Changing an antibody Fv against an S26 family signal peptidase

The target was an S26 family signal peptidase from Gammaproteobacteria: MPLRLFRVTGHSMCPYLNDGDYVVTRRCTADALREGDVIAVAHQRLGPIIKRIAAIQAGHTLQLAGDNSAASTASECIGAVPGASVLGRVVWRIRR

The starting Fv, with each chain numbered sequentially, was: VH: DVQLQESGPGLVKPSQSLSLTCSVTGYSVTRIGIVSWIRQFPGNKLEWMGYIFLYGKTYFNPSLKSRFSITRDTSKNQFFLKLNSVTTEDTATYYCTRAAFMAHLMAFWGQGTSVTVSS VL: DIQLTQTTSSLSASLGDRVTISCRASQDVGIDFNWYQQKPDGTVKLLIYYKGFLQSGVPSRFTASGSGRDYSLAISNLEQEDIATYFCQQEFDEPTTFGGGTKLEIK

Backbone model:
Amino acid sequence: MPLRLFRVTGHSMCPYLNDGDYVVTRRCTADALREGDVIAVAHQRLGPIIKRIAAIQAGHTLQLAGDNSAASTASECIGAVPGASVLGRVVWRIRR
Amino acid sequence: DVQLQESGPGLVKPSQSLSLTCSVTGYSVTRIGIVSWIRQFPGNKLEWMGYIFLYGKTYFNPSLKSRFSITRDTSKNQFFLKLNSVTTEDTATYYCTRAAFMAHLMAFWGQGTSVTVSS
Amino acid sequence: DIQLTQTTSSLSASLGDRVTISCRASQDVGIDFNWYQQKPDGTVKLLIYYKGFLQSGVPSRFTASGSGRDYSLAISNLEQEDIATYFCQQEFDEPTTFGGGTKLEIK
């Protein structure tokens, strides 16, 4: 499915995304991802989460961060995620 | 406790149109609700028919070509399937489904409604 | 269209057993792979999504894995309520497609 809809929970992406917002994502290949993109990812420990790409390492390994440092899991606690676990890149926001 | 319920005629004649209603309770499916239609043929084969997406945009299985449409009435929390020019090959159990909190997963299914196309 | 093949159409097992249901995709579908349970009365539930995540309310005795084109659902400590037909699904490409189903019977 090229487009997906995710409900935002929590405050880690505030003010870009608020609790109760929705995002539409588009499926994309790992080499289309850019630093600063907001993505949905199937995190092995945390499950599906929405975060910003802070850095892209060799082999399309992604370092992720939330936009709200006061409410975010630190990027070290999120860990590096493979590009293959990306569910899609946020292309549209629906505010509630 | 989200619930979906399909309703419509159980018998349709060949060449006519099949119309089904999906009623949703326990969840508002207004402008952001996604509903998909799935059918199960005799012999258990499941086929995705299509979905209605944000603001009424629809996506459908190319195998149905232009015979299939989905519409909705957000004031009644209802979605509608229309399949034109049916044949006996459209005999199936029809399900409506909706996404969970993570989109596009068919997490909630209706009970299904059996439709027979026969002269 | 991406074909999903569940070569075992039915299997029979005893209460308390562990069974594995296999599904092979015609191409690698990555994380975009789900499992559904259809009870004899026709009701369908999502069990596993995105290859290995357990849907809320599904017992932890259901597990899933996959690599390349080969995906599996494992059910441990079988209970009477597990009598059902199990379907795999890919959502990597449209149209989303399903396997032919594997019917589980308990002796």

All structures and outcomes here are computed predictions, and none has been confirmed by experiment.

The first variant changed light-chain Glu91 to Thr in CDR-L3 and was predicted to impair binding. Glu91 had formed a backbone-to-backbone hydrogen bond with target Met1. Thr can make the same bond, so that contact did not explain the result, and the variant could not be placed reliably on the target. The starting Fv remained the best design so far.

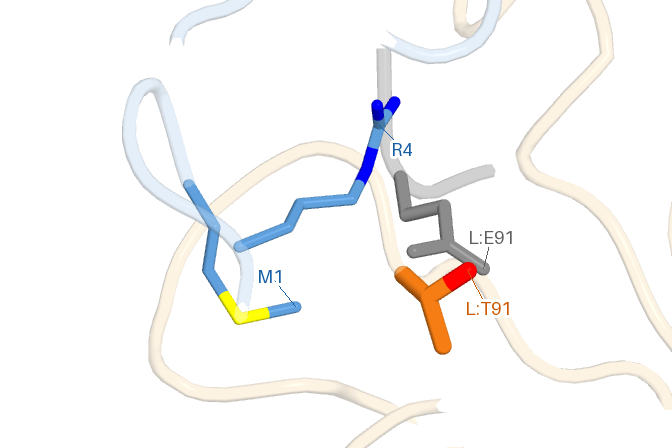
Light-chain Glu91 to Thr beside target Met1 and Arg4, with the old side chain gray, the new one orange and target residues blue. These views use one predicted model apiece and draw its polar contacts as dashes; some don't hold up in repeat predictions, and the text doesn't count them.

The next variant combined heavy-chain Tyr27 to Phe and Leu54 to Gln with light-chain Phe92 to Leu and Glu94 to Arg. It was predicted to impair binding severely. Tyr27, in CDR-H1, had no lasting contact, but Leu54, in CDR-H2, lay against target Leu5, Trp92 and Ile94, a greasy patch ill suited to a polar amide. In CDR-L3, the Phe92 backbone had hydrogen-bonded to target Met1 and Arg27, and Glu94 had rested on target Met1 and Pro2. No dependable complex emerged, and no single change could be blamed.

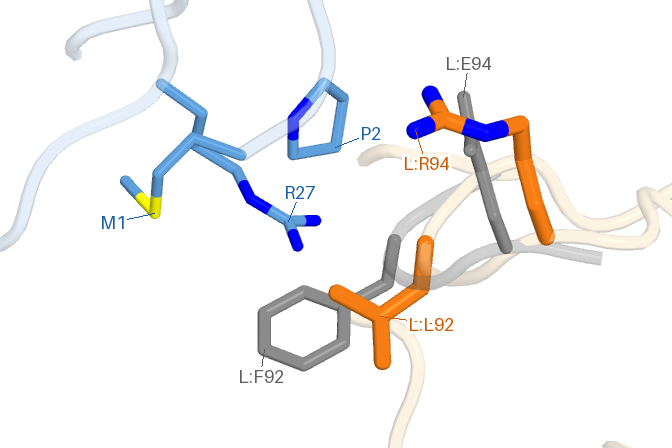
Light-chain Phe92 to Leu and Glu94 to Arg, with target Met1, Pro2 and Arg27.

Changing light-chain Phe92 to Trp on its own left predicted binding about the same. The backbone hydrogen bonds gave way to packing against target Met1, Arg27 and Thr29, while heavy-chain His104 lost touch with target Arg4. The broader ring may have gained about as much as was lost. The change was not kept.

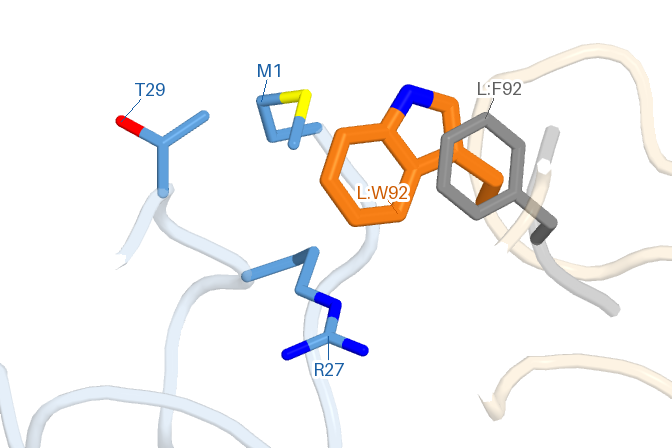
Light-chain Phe92 to Trp, with target Met1, Arg27 and Thr29.

Heavy-chain Phe53 to Ala, Met102 to Trp and His104 to Tyr, together with light-chain Tyr50 to Phe, were predicted to impair binding greatly. Heavy-chain Phe53, in CDR-H2, had covered target Leu3 and Val24. In CDR-H3, Met102 had met target Phe6 and Pro48, and His104 target Arg4. Tyr50, in CDR-L2, had leaned on target Pro48 and Leu87. Removing a ring from one hydrophobic contact while forcing bulk into another could have spoiled the fit, though there was no trustworthy structure to check.

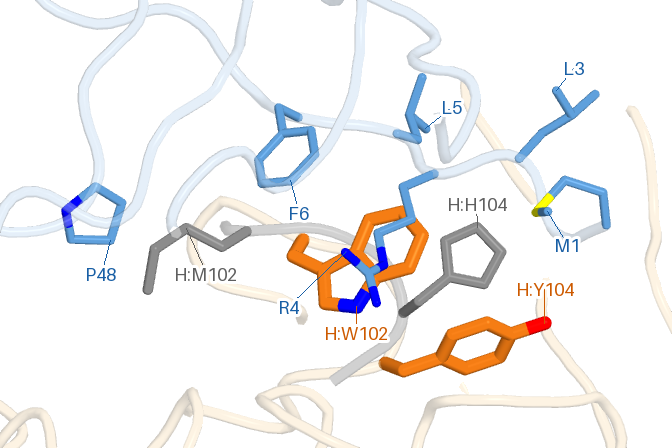
Heavy-chain Met102 to Trp and His104 to Tyr, with target Arg4, Phe6, Pro48 and their neighbours.

Another variant joined heavy-chain Ala103 to Val with light-chain Phe53 to Ile, Asp93 to Asn and Glu94 to Gly, and was predicted to impair binding sharply. Ala103, in CDR-H3, had sat against target Leu5 and shared a backbone hydrogen bond with it, perhaps leaving little room for a branched side chain. Light-chain Phe53, in CDR-L2, had lain over target Ala42 and Gly47. Asp93, in CDR-L3, had only grazed target Met1 and Arg27, and Gly94 removed the side chain next to target Met1 and Pro2. How this variant would sit remained unresolved.

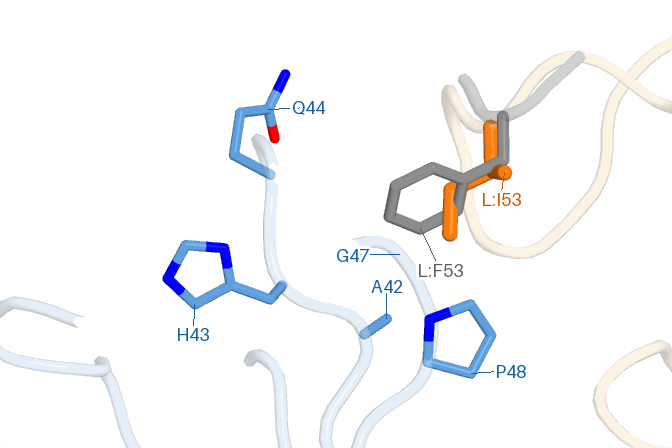
Light-chain Phe53 to Ile, with target Ala42, His43, Gln44, Gly47 and Pro48.

Heavy-chain Phe101 to Pro was then combined with light-chain Ile31 to Val, Phe92 to Trp and Glu94 to Leu. This variant was predicted to improve binding. Pro101 kept the contact with target Arg7 and may have stiffened CDR-H3. Val31, in CDR-L1, settled against target Ser85, where Ile had only brushed target Ala42, Ala84 and Leu87. Light-chain Trp92 again covered target Met1, Arg27 and Thr29, and Leu94 gave target Pro2 a nonpolar partner. Elsewhere, light-chain Phe53 reached target Pro48, the light-chain Glu91 backbone hydrogen-bonded to target Arg4, and heavy-chain His104 left that arginine. Trp92 alone had made no difference, so the gain probably involved the other changes or their combination. All four were carried forward in the new best design so far.

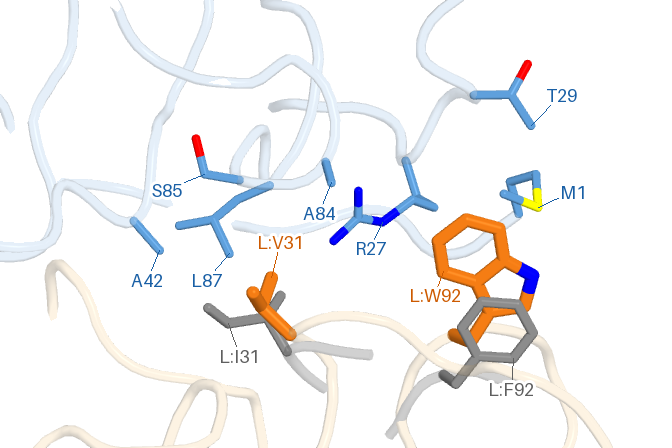
Light-chain Phe92 to Trp and Ile31 to Val, with target Met1, Arg27, Thr29, Ser85 and nearby residues.

On this new background, heavy-chain His104 to Ser was predicted to impair binding. Neither residue held a steady contact with the target. However, heavy-chain Leu54 came off target Leu5, and light-chain Trp92 came off target Met1 and Thr29. The histidine may therefore have helped to position the surrounding loops, and it stayed.

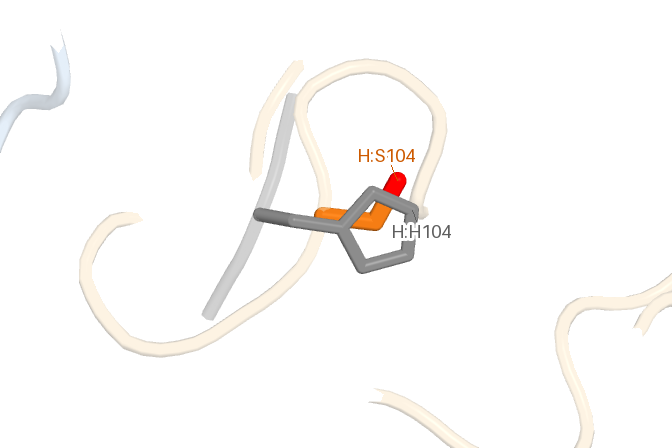
Heavy-chain His104 to Ser, with no target residue close enough to be drawn.

A variant carrying heavy-chain Tyr51 to Phe, Phe53 to Asp, Tyr59 to Asp and Pro101 to Ile was predicted to impair binding badly. In CDR-H2, Phe53 had packed against target Leu3, Arg4 and Val24, Tyr59 had also met Leu3, and Tyr51 had skimmed it. Pro101 had touched target Arg7. The complex could not be modelled with confidence, but burying carboxylates against a leucine costs them their water and was a plausible liability.

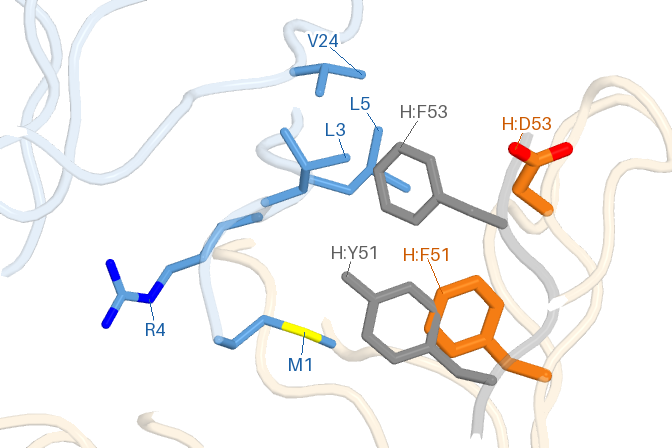
Heavy-chain Phe53 to Asp and Tyr51 to Phe, with target Leu3, Arg4, Val24 and their neighbours.

Light-chain Glu91 to Thr, now made in the best design so far, was predicted to impair binding here too. In this design Glu91 formed a salt bridge with target Arg4. Thr kept the backbone hydrogen bond to Arg4 but had no charge to pair with it. Thr91 and light-chain Trp92 made backbone bonds with target Met1 instead, and Trp92 lost its packing on target Met1 and Thr29. The missing charge may have mattered, although Thr had also fared worse in the starting design, where that salt bridge was not seen.

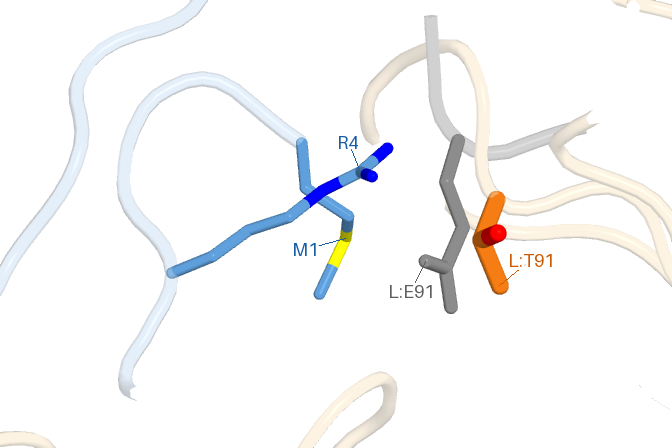
Light-chain Glu91 to Thr, with target Met1 and Arg4.

Heavy-chain Tyr51 to Ser alone was predicted to impair binding strongly. Tyr51 had made only glancing contact with target Leu3, and Ser made nothing steady. The wider effects were more telling: heavy-chain Phe53 left target Val24, light-chain Asp32 lost a salt bridge to target Arg27, and light-chain Glu91 lost its backbone bond to target Arg4. New backbone bonds from CDR-L3 to target Met1 did not compensate. The ring probably served as a support for its neighbours.

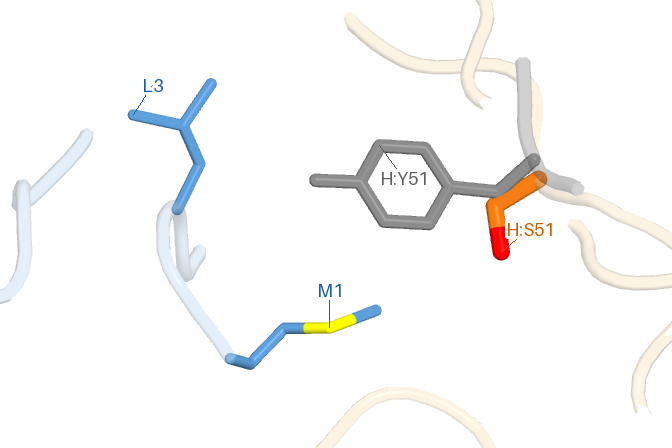
Heavy-chain Tyr51 to Ser, with target Met1 and Leu3.

With heavy-chain Ile32 to Val, in CDR-H1, predicted binding was essentially unchanged. Both side chains rested on target Tyr22, suggesting that the extra carbon of Ile added little there. Ile32 was retained.

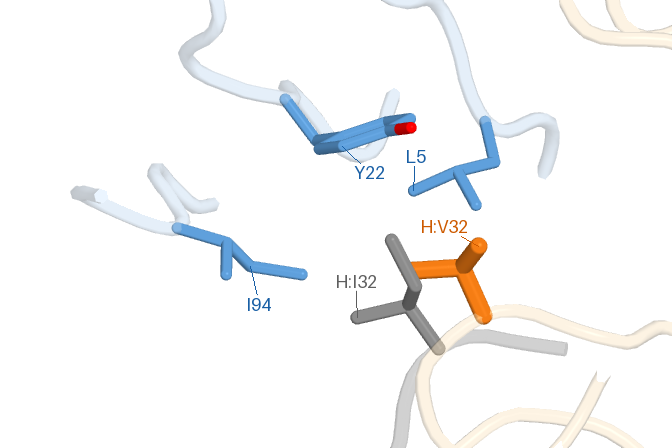
Heavy-chain Ile32 to Val, with target Leu5, Tyr22 and Ile94.

Heavy-chain Met102 to Val came next, along with light-chain Asp32 to Tyr, Tyr50 to Met and Trp92 to Asp. The set was predicted to impair binding substantially. Met102 had reached target Phe6, Pro48, Ile49 and Ile50, whereas the shorter Val met only Pro48. In CDR-L1, Tyr32 traded the salt bridges with target Arg4 and Arg27 for packing on target Arg4 and Leu87. Met50 kept target Pro48 and Leu87 but lost Phe6. Asp92 made its own salt bridge to target Arg27 and a backbone bond to target Met1, yet the binder shifted and heavy-chain Arg31 came close to the like-charged target Arg96. The new ion pair apparently could not offset these combined losses.

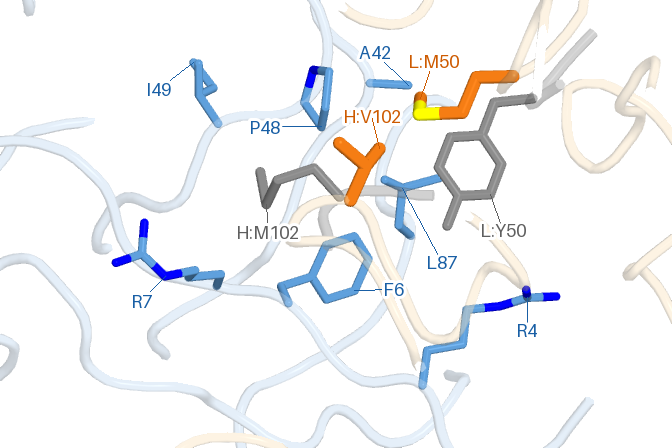
Heavy-chain Met102 to Val and light-chain Tyr50 to Met, with target Phe6, Pro48, Ile49, Leu87 and nearby residues.

Heavy-chain Tyr59 to Lys and Met102 to Leu, with light-chain Phe53 to Tyr and Glu91 to Gln, were predicted to impair binding by a wide margin. Lys59 gave up the contact with target Leu3, and Leu102 scarcely reached target Phe6 and Pro48. Neutral Gln91 lost its links to target Arg4 and bonded to the backbone of target Met1. Tyr53 kept its packing and added a hydrogen bond to the backbone of target His43, but any benefit from that was hidden by the accompanying changes.

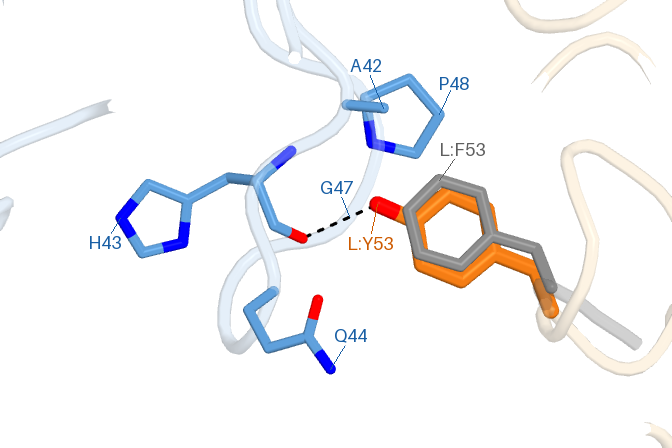
Light-chain Phe53 to Tyr, with target Ala42, His43, Gln44, Gly47 and Pro48.

The following variant paired heavy-chain Tyr51 to Arg and Pro101 to Ile with light-chain Tyr50 to Arg and Asp93 to Asn. It was predicted to impair binding heavily. Tyr50 had packed against target Phe6, Pro48 and Leu87, and Pro101 against target Arg7, while Tyr51 and Asp93 lay at the fringe of the target's first few residues. Adding positive charge opposite a hydrophobic surface bordered by arginines may have been costly, but no convincing arrangement was found.

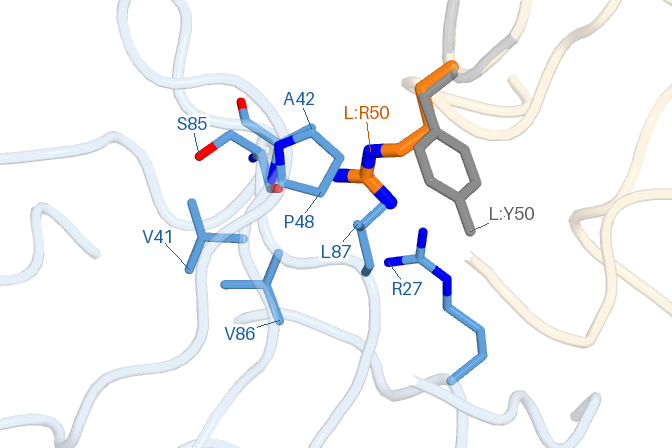
Light-chain Tyr50 to Arg, laid onto the earlier design's pose, with target Arg27, Pro48, Leu87 and nearby residues.

For heavy-chain Ile34 to Leu, Leu54 to Val and Tyr59 to Trp, plus light-chain Tyr50 to Ser, the result was a large predicted impairment of binding. Ile34, in CDR-H1, had touched target Leu5, Leu54 had touched target Leu5, Val24 and Ile94, and Tyr59 target Leu3. Those changes preserved hydrophobic character while altering shape, whereas Ser50 removed the ring facing target Phe6, Pro48 and Leu87. The variant's position on the target was too uncertain to separate these effects.

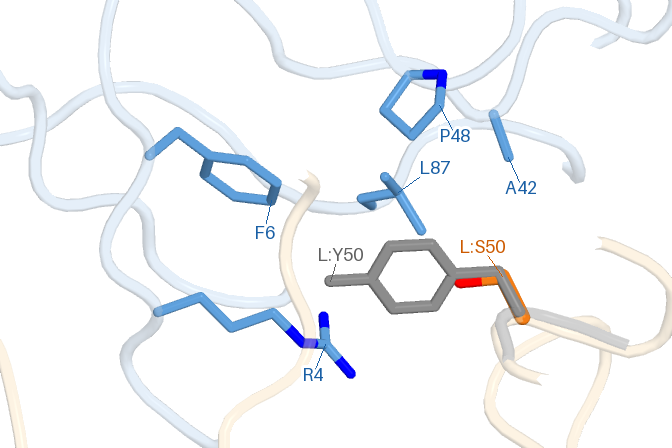
Light-chain Tyr50 to Ser, laid onto the earlier design's pose, with target Arg4, Phe6, Ala42, Pro48 and Leu87.

Light-chain Asp93 to Phe was predicted to impair binding. Asp had lightly touched target Met1 and Pro2, and Phe merely grazed target Arg27. Meanwhile light-chain Asp32 lost its salt bridge to that arginine, light-chain Glu91 lost its backbone bond to target Arg4, and CDR-L3 again bonded to the backbone of target Met1. The ring seemed to disturb the loop without finding a surface to cover.

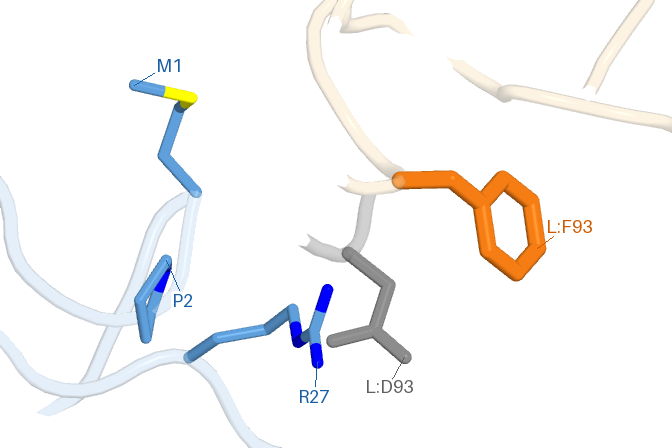
Light-chain Asp93 to Phe, with target Met1, Pro2 and Arg27.

Heavy-chain Leu105 to Phe, combined with light-chain Tyr50 to Glu, Phe53 to Ala and Asp93 to Pro, was predicted to impair binding severely. Leu105, in CDR-H3, had only brushed target Leu3, and Asp93 was similarly peripheral. The CDR-L2 changes, however, stripped away the rings around target Pro48, which had also covered target Phe6, Ala42, Gly47 and Leu87. That loss was a likely contributor, although the variant yielded no reliable complex.

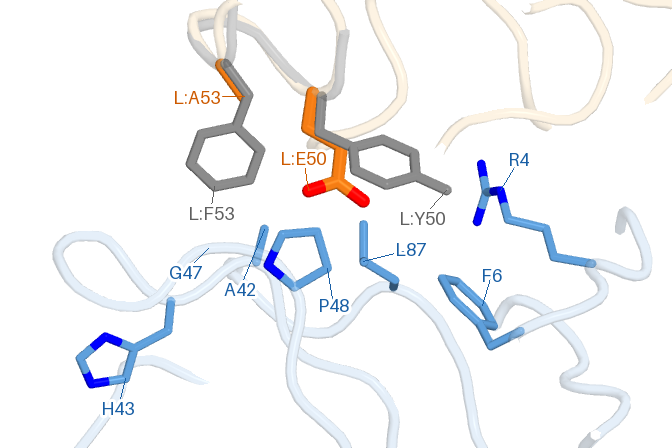
Light-chain Tyr50 to Glu and Phe53 to Ala, laid onto the earlier design's pose, with target Ala42, Gly47, Pro48, Leu87 and nearby residues.

Heavy-chain Leu54 to Val, this time alone, was predicted to improve binding. Val gave up target Val24 but stayed against target Leu5 and Ile94, and heavy-chain Ile32 and Tyr55 now reached Ile94 too. The shorter side chain probably let its neighbours close in. The change was kept, and its earlier appearance in a much poorer variant showed how a group of changes can conceal a useful one.

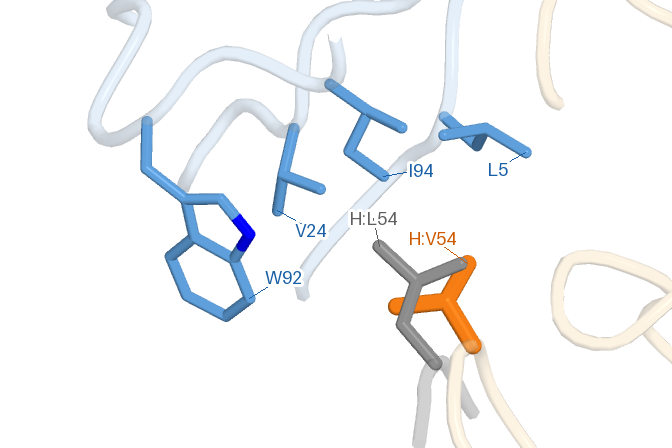
Heavy-chain Leu54 to Val, with target Leu5, Val24, Trp92 and Ile94.

The best design overall carried heavy-chain Val54 and Pro101 and light-chain Val31, Trp92 and Leu94. It was predicted to improve binding greatly over the start, with moderate confidence in the modelled interface. Its sequence was: VH: DVQLQESGPGLVKPSQSLSLTCSVTGYSVTRIGIVSWIRQFPGNKLEWMGYIFVYGKTYFNPSLKSRFSITRDTSKNQFFLKLNSVTTEDTATYYCTRAAPMAHLMAFWGQGTSVTVSS VL: DIQLTQTTSSLSASLGDRVTISCRASQDVGVDFNWYQQKPDGTVKLLIYYKGFLQSGVPSRFTASGSGRDYSLAISNLEQEDIATYFCQQEWDLPTTFGGGTKLEIK

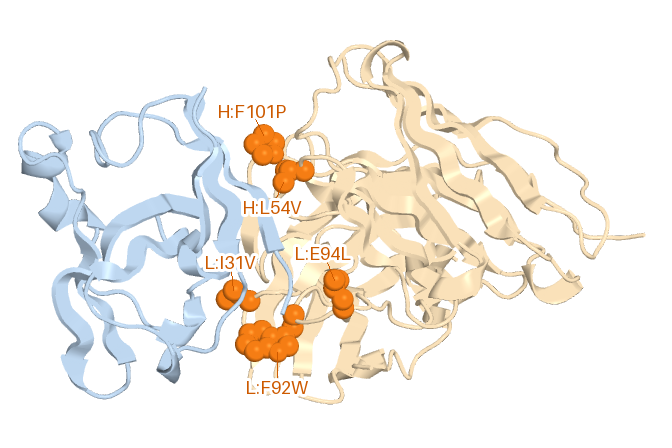
The whole final complex, with the target pale blue, the binder pale orange and the side chains that differ from the start as orange spheres.

The predictions favored hydrophobic side chains of the right size along the target's strands. Heavy-chain Phe53 covered target Leu3 and Val24, while heavy-chain Ile32, Ile34, Val54 and Tyr55 shared the patch formed by target Leu5, Tyr22 and Ile94, with Val preferred to Leu at position 54. Around target Pro48, the favored designs kept the long, flexible heavy-chain Met102 and the rings of light-chain Tyr50 and Phe53, although these were only ever changed in groups.

Near target Arg4 and Arg27, the predictions favored keeping the acidic light-chain Asp32 and Glu91. Heavy-chain Pro101 and light-chain Val31, Trp92 and Leu94 were favored as a set, meeting target Arg7, Ser85, Thr29 and Pro2 respectively. The predictions argued against shrinking heavy-chain Tyr51 or His104 to Ser, or putting Phe at light-chain position 93, even though these residues made little direct contact. Variants that placed charges on the hydrophobic patches or removed their aromatic partners also fared poorly, and regaining backbone bonds to target Met1 never made up for contacts lost elsewhere.